Engineer: The target is a DUF695 domain-containing protein from Hymenobacter, possibly just one domain of it: MKYICKLFLLLLLPLSSCFWGSEFEEKHITGKYYTSGYEHWQQPMSAVYLYFKETDDEVSEALIPEMLEAVGANERNIVLKGFGENHYYIARIVSDADRNTARKNILGPLDKSTFYQKLRQMNGDTALCFTHHYQML

The starting binder is a nanobody, numbered sequentially rather than by an antibody scheme: QVKLEESGGGLVQAGRSLRLSCAASEHISSFDAMGWFRQAPGKERESVAVIVVISDYTSYADSVKGRFTISRDNAKKTLYLQMNSLKPEDTAVYYCAAIRPDGRPIISWGQGTQVTVSS

Predicted structure:
């Protein structure tokens, strides 16, 4: 008689070993620009970074060196806010380029006043504001 | 793979202090951020304190502001949580976490250390 199998089947499902890796979520912004972070029940995403994928299977570094508090985009630019004061960025969208070119087209980090001054200068016919908000971890 | 090991938990009376340590298998400068989380029985894991490594920007849960302090010692590859004025509501398993954005955000977790605060 084989009674051992029932208890070992319950022990083969450890909830602590892979749960956070499976919560990872990738969101497309435009072109080759993506955000990735962790999805949570009834809470903002956390640990969100901006990425640029030259190909669908490419693994790459984050495009800017910090996690994001907020993101917005229009057809020409992406606006980014890191955590803390004076961690603002403006990324001019490049479509037919590599990651190094995309990184070179990012202005920042900017202080708050400089960022909003530039944002007003860029707000022609299309509004550009922060539309997605995230938590740290 | 990064390994994180918490220590310093235990049973402590309310109003007293504990210091938690998290030993990392890599230099702290290789991470974008590190933090402390906690989970009480029947509750979801919640953020307690986080530090952004490059800027030393810190964030604390409202329930611990002014009582808890996150810090680090790069030479020892160790993250700390100084927990002062402990309350029974601080009873939980405390977890260390580290993150870096390798192709996607990767969070590494420790196994946790129990903190129990008695009246």
């Amino acid at each position: 008689m084989k009674y051992i199998c029932k208890l070992f089947l319950l022990l083969l499902l450890p909830l602590s070993s892979c749960f956070w890796g499976s919560e990872f979520e990738e969101k497309h912004i435009t072109g080759k620009y993506y955000t990735s972070g962790y999805e949570h029940w009834q809470q903002p995403m956390s640990a969100v970074y901006l990425y640029f994928k030259e190909t669908d299977d490419e693994v790459s570094e984050a495009l800017i060196p910090e996690m994001l508090e907020a993101v917005g985009a229009n057809e020409r630019n992406i606006v980014l806010k890191g955590f803390g004061e004076n961690h603002y960025y403006i990324a001019r969208i490049v479509s037919d380029a590599d990651r190094n070119t995309a990184r070179k087209n990012i202005l920042g980090p900017l202080d708050k006043s400089t960022f909003y001054q530039k944002l007003r200068q860029m707000n022609g016919d299309t509004a550009l504001c922060f539309t997605h908000h995230y938590q740290m971890l | 793979q990064v390994k994180l090991e918490e220590s310093g938990g235990g049973l402590v009376q309310a109003g007293r202090s504990l210091r938690l340590s998290c030993a990392a298998s890599e230099h702290i400068s290789s991470f974008d951020a590190m933090g402390w989380f906690r989970q009480a029985p029947g509750k979801e894991r919640e953020s307690v304190a986080v530090i952004v490594v490059i800027s030393d920007y810190t964030s604390y849960a409202d329930s611990v502001k002014g009582r808890f302090t996150i810090s680090r010692d790069n030479a020892k590859k160790t993250l700390y949580l100084q927990m002062n004025s402990l309350k029974p509501e601080d009873t939980a398993v405390y977890y260390c976490a580290a993150i870096r954005p390798d192709g996607r955000p990767i969070i590494s977790w420790g196994q946790g250390t129990q903190v129990t605060v008695s009246s």

How does it sit?

Analyst: Every structure and binding effect here is computed, not measured. In CDR3, the binder's P105 nestles among target residues including F24, Y38, Y49 and Y51, and its backbone hydrogen-bonds to Y38. The binder's D32 hydrogen-bonds to target Y49, while its F37, V50, Y57 and I99 cover a hydrophobic patch around target M136 and L137. Each mutant is compared with the template, the best design so far.

Engineer: The binder's V50, in CDR2, rests against target M136 and L137. What does V to M at position 50 do to binding?

Analyst: Predicted binding holds steady, so the template stays. Methionine keeps both contacts, and the binder's I107 gains one with target L137. The flexible chain seems to fit without adding much.

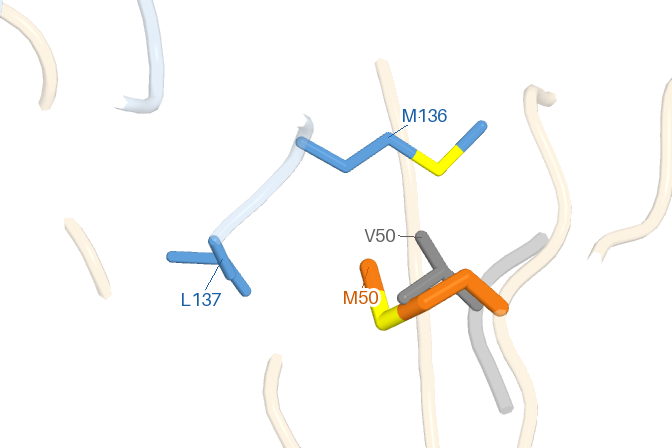
V to M at binder position 50 beside M136 and L137, with the old side chain gray, the new one orange and target residues blue. Only one of the repeated predictions is pictured each time, with dashes for its possible hydrogen bonds; only those that persist from model to model count as bonds in the text.

Engineer: Does V to I at position 50, facing the same pair, enhance affinity?

Analyst: No, predicted affinity is comparable, and valine stays. Isoleucine also touches target M136 and L137, apparently gaining nothing from its extra carbon.

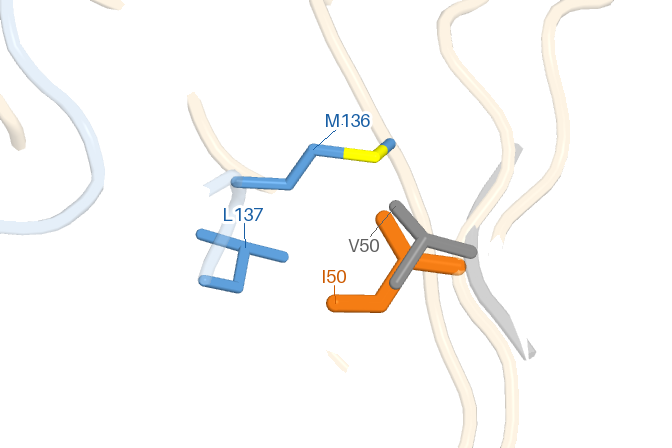
V to I at position 50, with target M136 and L137.

Engineer: The binder's D32, in CDR1, lies against target Y49 and hydrogen-bonds to it. Is binding diminished by D to L at position 32?

Analyst: Yes, it is predicted to be, and the change is dropped. No reliable pose emerges. Leucine's side chain cannot accept a hydrogen bond, which may explain the loss.

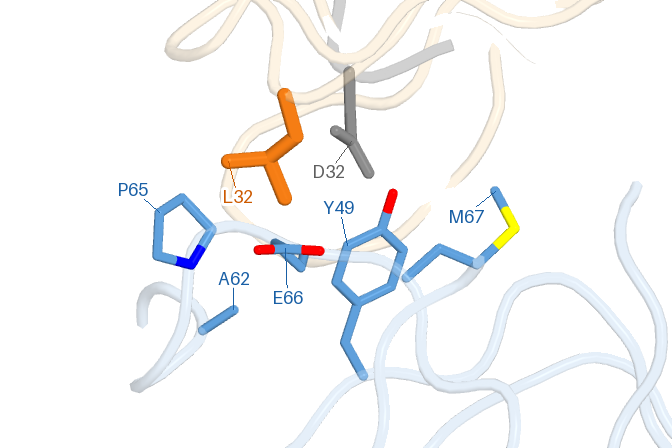
D to L at position 32, with target Y49, A62, P65, E66 and M67.

Engineer: Next door, the binder's A33 only grazes target M67. What is the expected effect of A to E at position 33?

Analyst: It is expected to diminish binding greatly, so alanine stays. The mutant's placement is uncertain, but a larger, charged side chain probably suits these hydrophobic surroundings poorly.

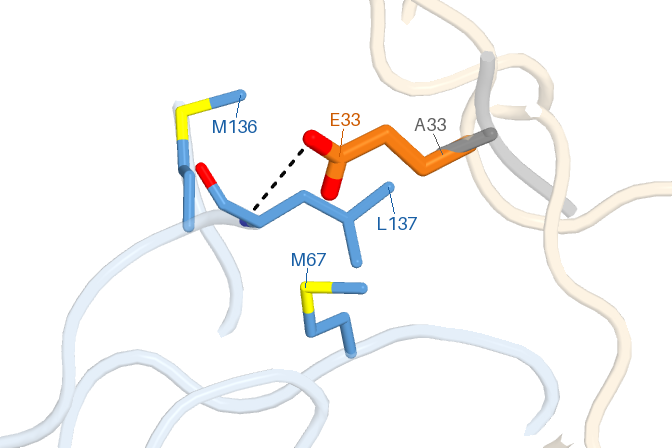
A to E at position 33, with target M67, M136 and L137.

Engineer: In CDR3, the binder's I99 touches target A47, M67 and L137. What does I to L at position 99 do?

Analyst: It strengthens predicted binding, and this mutant becomes the template. Leucine keeps all three contacts and adds target Y49. Branching farther from the backbone probably lets the same volume fit better.

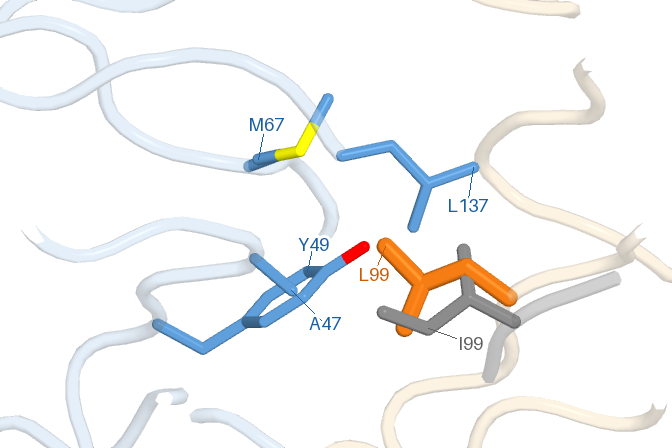
I to L at position 99, with target A47, Y49, M67 and L137.

Engineer: The binder's Y57, in CDR2, lies on target F83, G84 and M136. Does Y to L at position 57 enhance affinity?

Analyst: Yes, in the prediction, and L57 joins L99 in the template. Leucine keeps F83 and M136 but loses G84. A smaller hydrophobic group appears sufficient, though the contacts don't explain the gain.

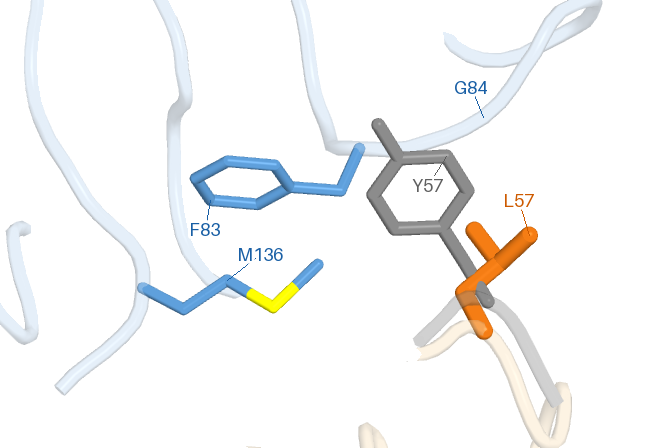
Y to L at position 57, with target F83, G84 and M136.

Engineer: The binder's V52, also in CDR2, contacts target M136. Is binding diminished by V to N at position 52?

Analyst: No, it is predicted to be enhanced, and N52 is carried forward too. Asparagine still meets M136. Elsewhere, the binder's I54 gains target E66, while its Q39 leaves target W20 and its S59 eases off M136. The benefit may come from the loop settling differently.

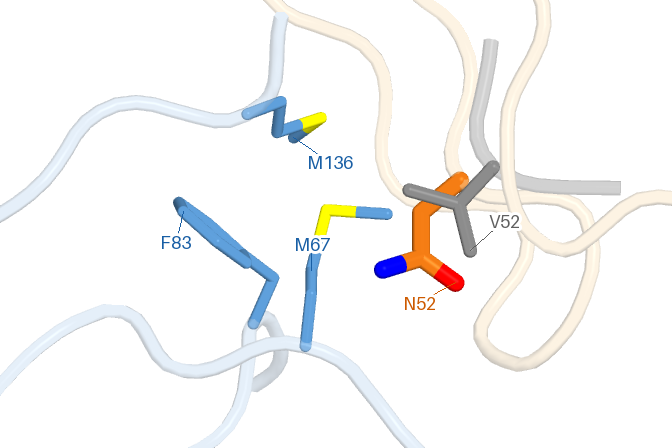
V to N at position 52, with target M67, F83 and M136.

Engineer: The binder's L57 now rests on target F83. What should we expect from L to Y at position 57?

Analyst: No notable effect on binding is expected, so leucine stays. Tyrosine adds target G84 and M136, but the binder's P105 loses its packing against target Y38. Leucine's earlier advantage seems to depend on the rest of the loop.

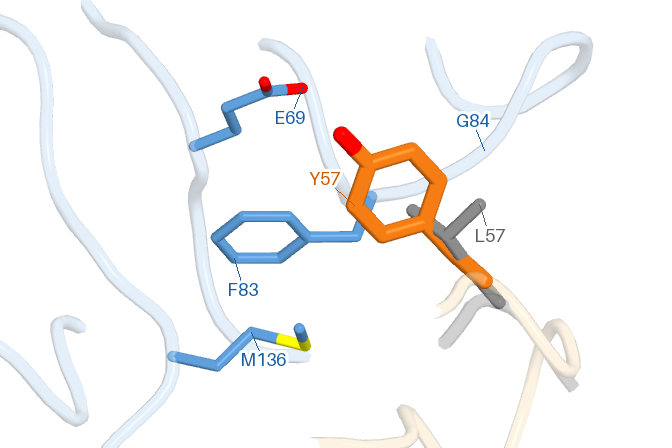
L to Y at position 57, with target E69, F83, G84 and M136.

Engineer: The binder's D32 still hydrogen-bonds to target Y49. What does D to G at position 32 do?

Analyst: It sharply weakens predicted binding and is discarded, with no dependable pose. Glycine removes the bonding group and may loosen CDR1. Like leucine, it points to a need for that hydrogen bond.

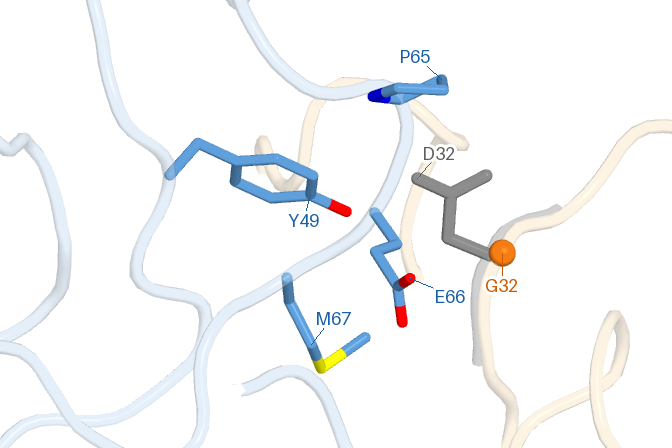
D to G at position 32, laid onto the earlier design's pose, with target Y49, P65, E66 and M67.

Engineer: The binder's V50 still touches target M136 and L137. On this template, does V to I at position 50 enhance affinity?

Analyst: No, predicted affinity is greatly diminished, so valine stays. There is no trustworthy pose to inspect. The same change was neutral in the starting design, so the three adopted changes may have left less room.

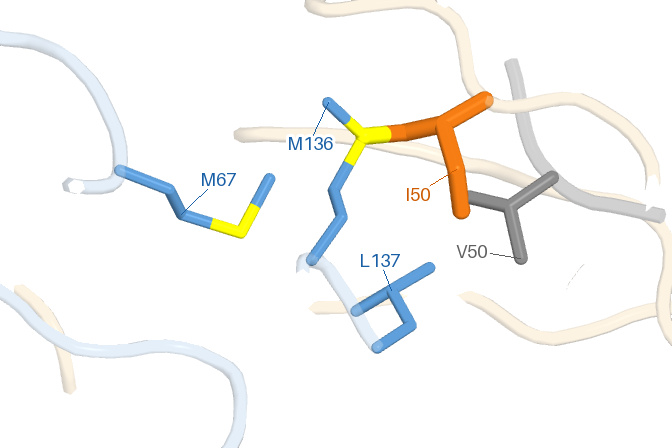
V to I at position 50, with target M67, M136 and L137.

Engineer: In CDR3, the binder's I107 spans target Y38 and L137. Is binding diminished by I to L at position 107?

Analyst: Yes, severely in the prediction, and isoleucine stays. Leucine keeps L137 but loses Y38. Isoleucine's shape seems needed to reach both, so the swap that helps at position 99 doesn't transfer.

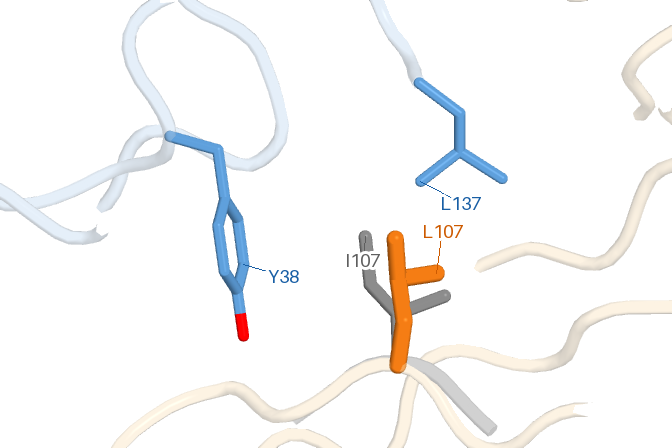
I to L at position 107, with target Y38 and L137.

Engineer: The binder's P101, in CDR3, sits against target Y49. What is the expected effect of P to V at position 101?

Analyst: A large drop in binding is expected, so proline stays. Valine still touches Y49, so the contacts don't account for it. Proline's ring restricts the backbone and may hold the loop in shape.

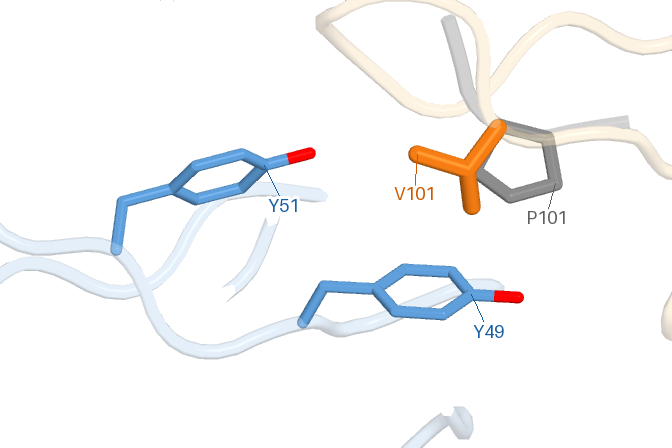
P to V at position 101, with target Y49 and Y51.

Engineer: Back to the binder's D32 and its hydrogen bond with target Y49. What does D to L at position 32 do on this template?

Analyst: It weakens predicted binding greatly, and aspartate stays. Leucine only brushes Y49. The binder's I54 also loses target E66, and its P105 no longer packs against target F24 or Y38. That hydrogen bond may steady the wider interface.

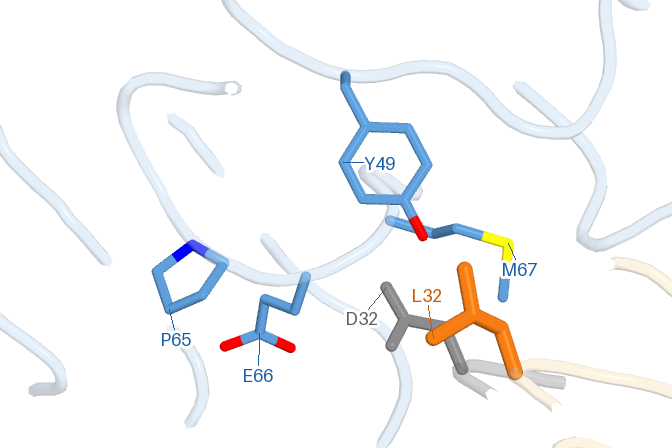
D to L at position 32, with target Y49, P65, E66 and M67.

Engineer: Does P to T at position 101, where the binder's proline meets target Y49, enhance affinity?

Analyst: No, predicted affinity is much diminished, and the template stands. Threonine touches Y49, but the pose shifts. The binder's E44, R45 and I107 gain target W41, Q43 and F24 respectively, while its D32 loses the hydrogen bond and its N52 and I54 lose their contacts. As with valine, lost rigidity is a plausible cause.

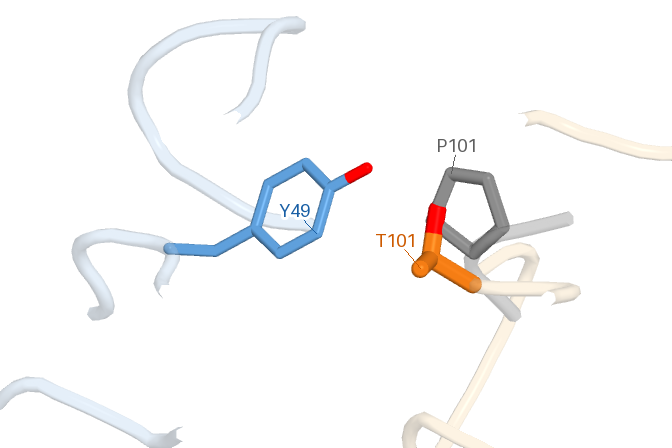
P to T at position 101, with target Y49.

Engineer: The binder's L99 fits among target A47, Y49, M67 and L137. Is binding diminished by L to F at position 99?

Analyst: Yes, a steep loss is predicted, with no convincing pose, so leucine stays. The ring is probably too bulky for a space that takes leucine or isoleucine.

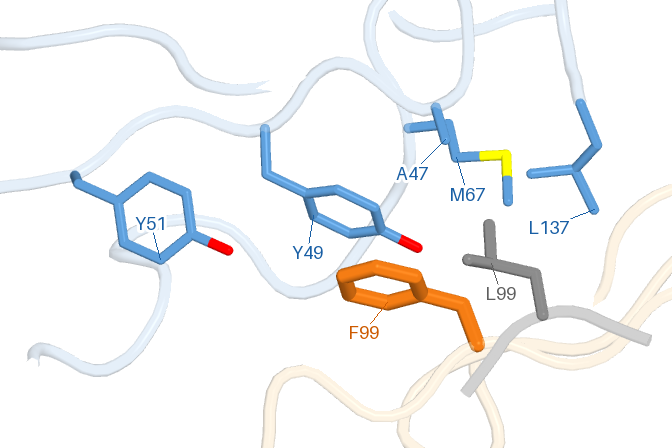
L to F at position 99, with target A47, Y49, Y51, M67 and L137.

Engineer: The binder's S59, in CDR2, hardly reaches target M136. What should S to F at position 59 do?

Analyst: It is expected to diminish binding, so serine stays. Phenylalanine also only skims M136, although the binder's L57 gains target G84. The ring seems to find little to cover, but the contacts leave the loss unexplained.

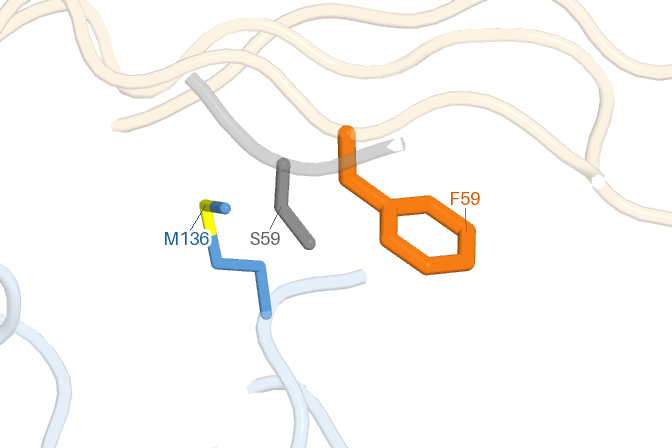
S to F at position 59, with target M136.

Engineer: Which design comes out best?

Analyst: The one with I to L at position 99, Y to L at position 57 and V to N at position 52. It is predicted to bind far better than the start, with moderate confidence in its interface: QVKLEESGGGLVQAGRSLRLSCAASEHISSFDAMGWFRQAPGKERESVAVINVISDLTSYADSVKGRFTISRDNAKKTLYLQMNSLKPEDTAVYYCAALRPDGRPIISWGQGTQVTVSS

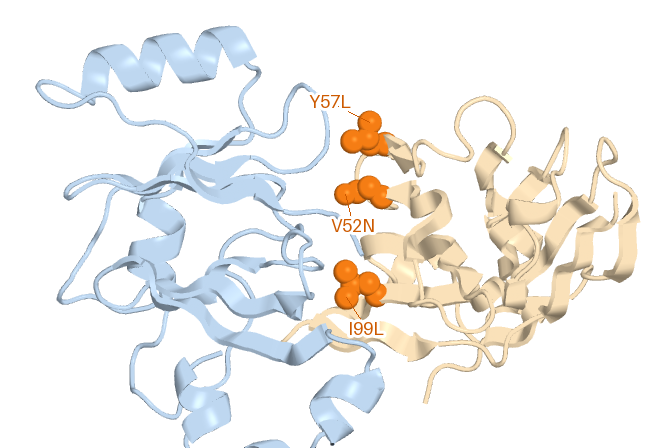
The whole final complex, with the target pale blue, the binder pale orange and the changed side chains as orange spheres.

Engineer: So what does this target want from a binder?

Analyst: The predictions favor a hydrogen-bond acceptor at binder position 32, here aspartate, for target Y49, and closely fitted aliphatic side chains around target L137: valine at 50, leucine at 99 and isoleucine at 107, which also reaches target Y38. They favor proline at 101. The binder's P105 lies among the target's aromatic rings and its S55 hydrogen-bonds to the backbone of target F83, though neither is varied here.

In CDR2, they favor asparagine at 52 beside target M136, and with it either leucine or tyrosine at 57 against target F83. They disfavor glutamate at 33, phenylalanine at 59 or 99 and, in the improved design, even one extra carbon at 50.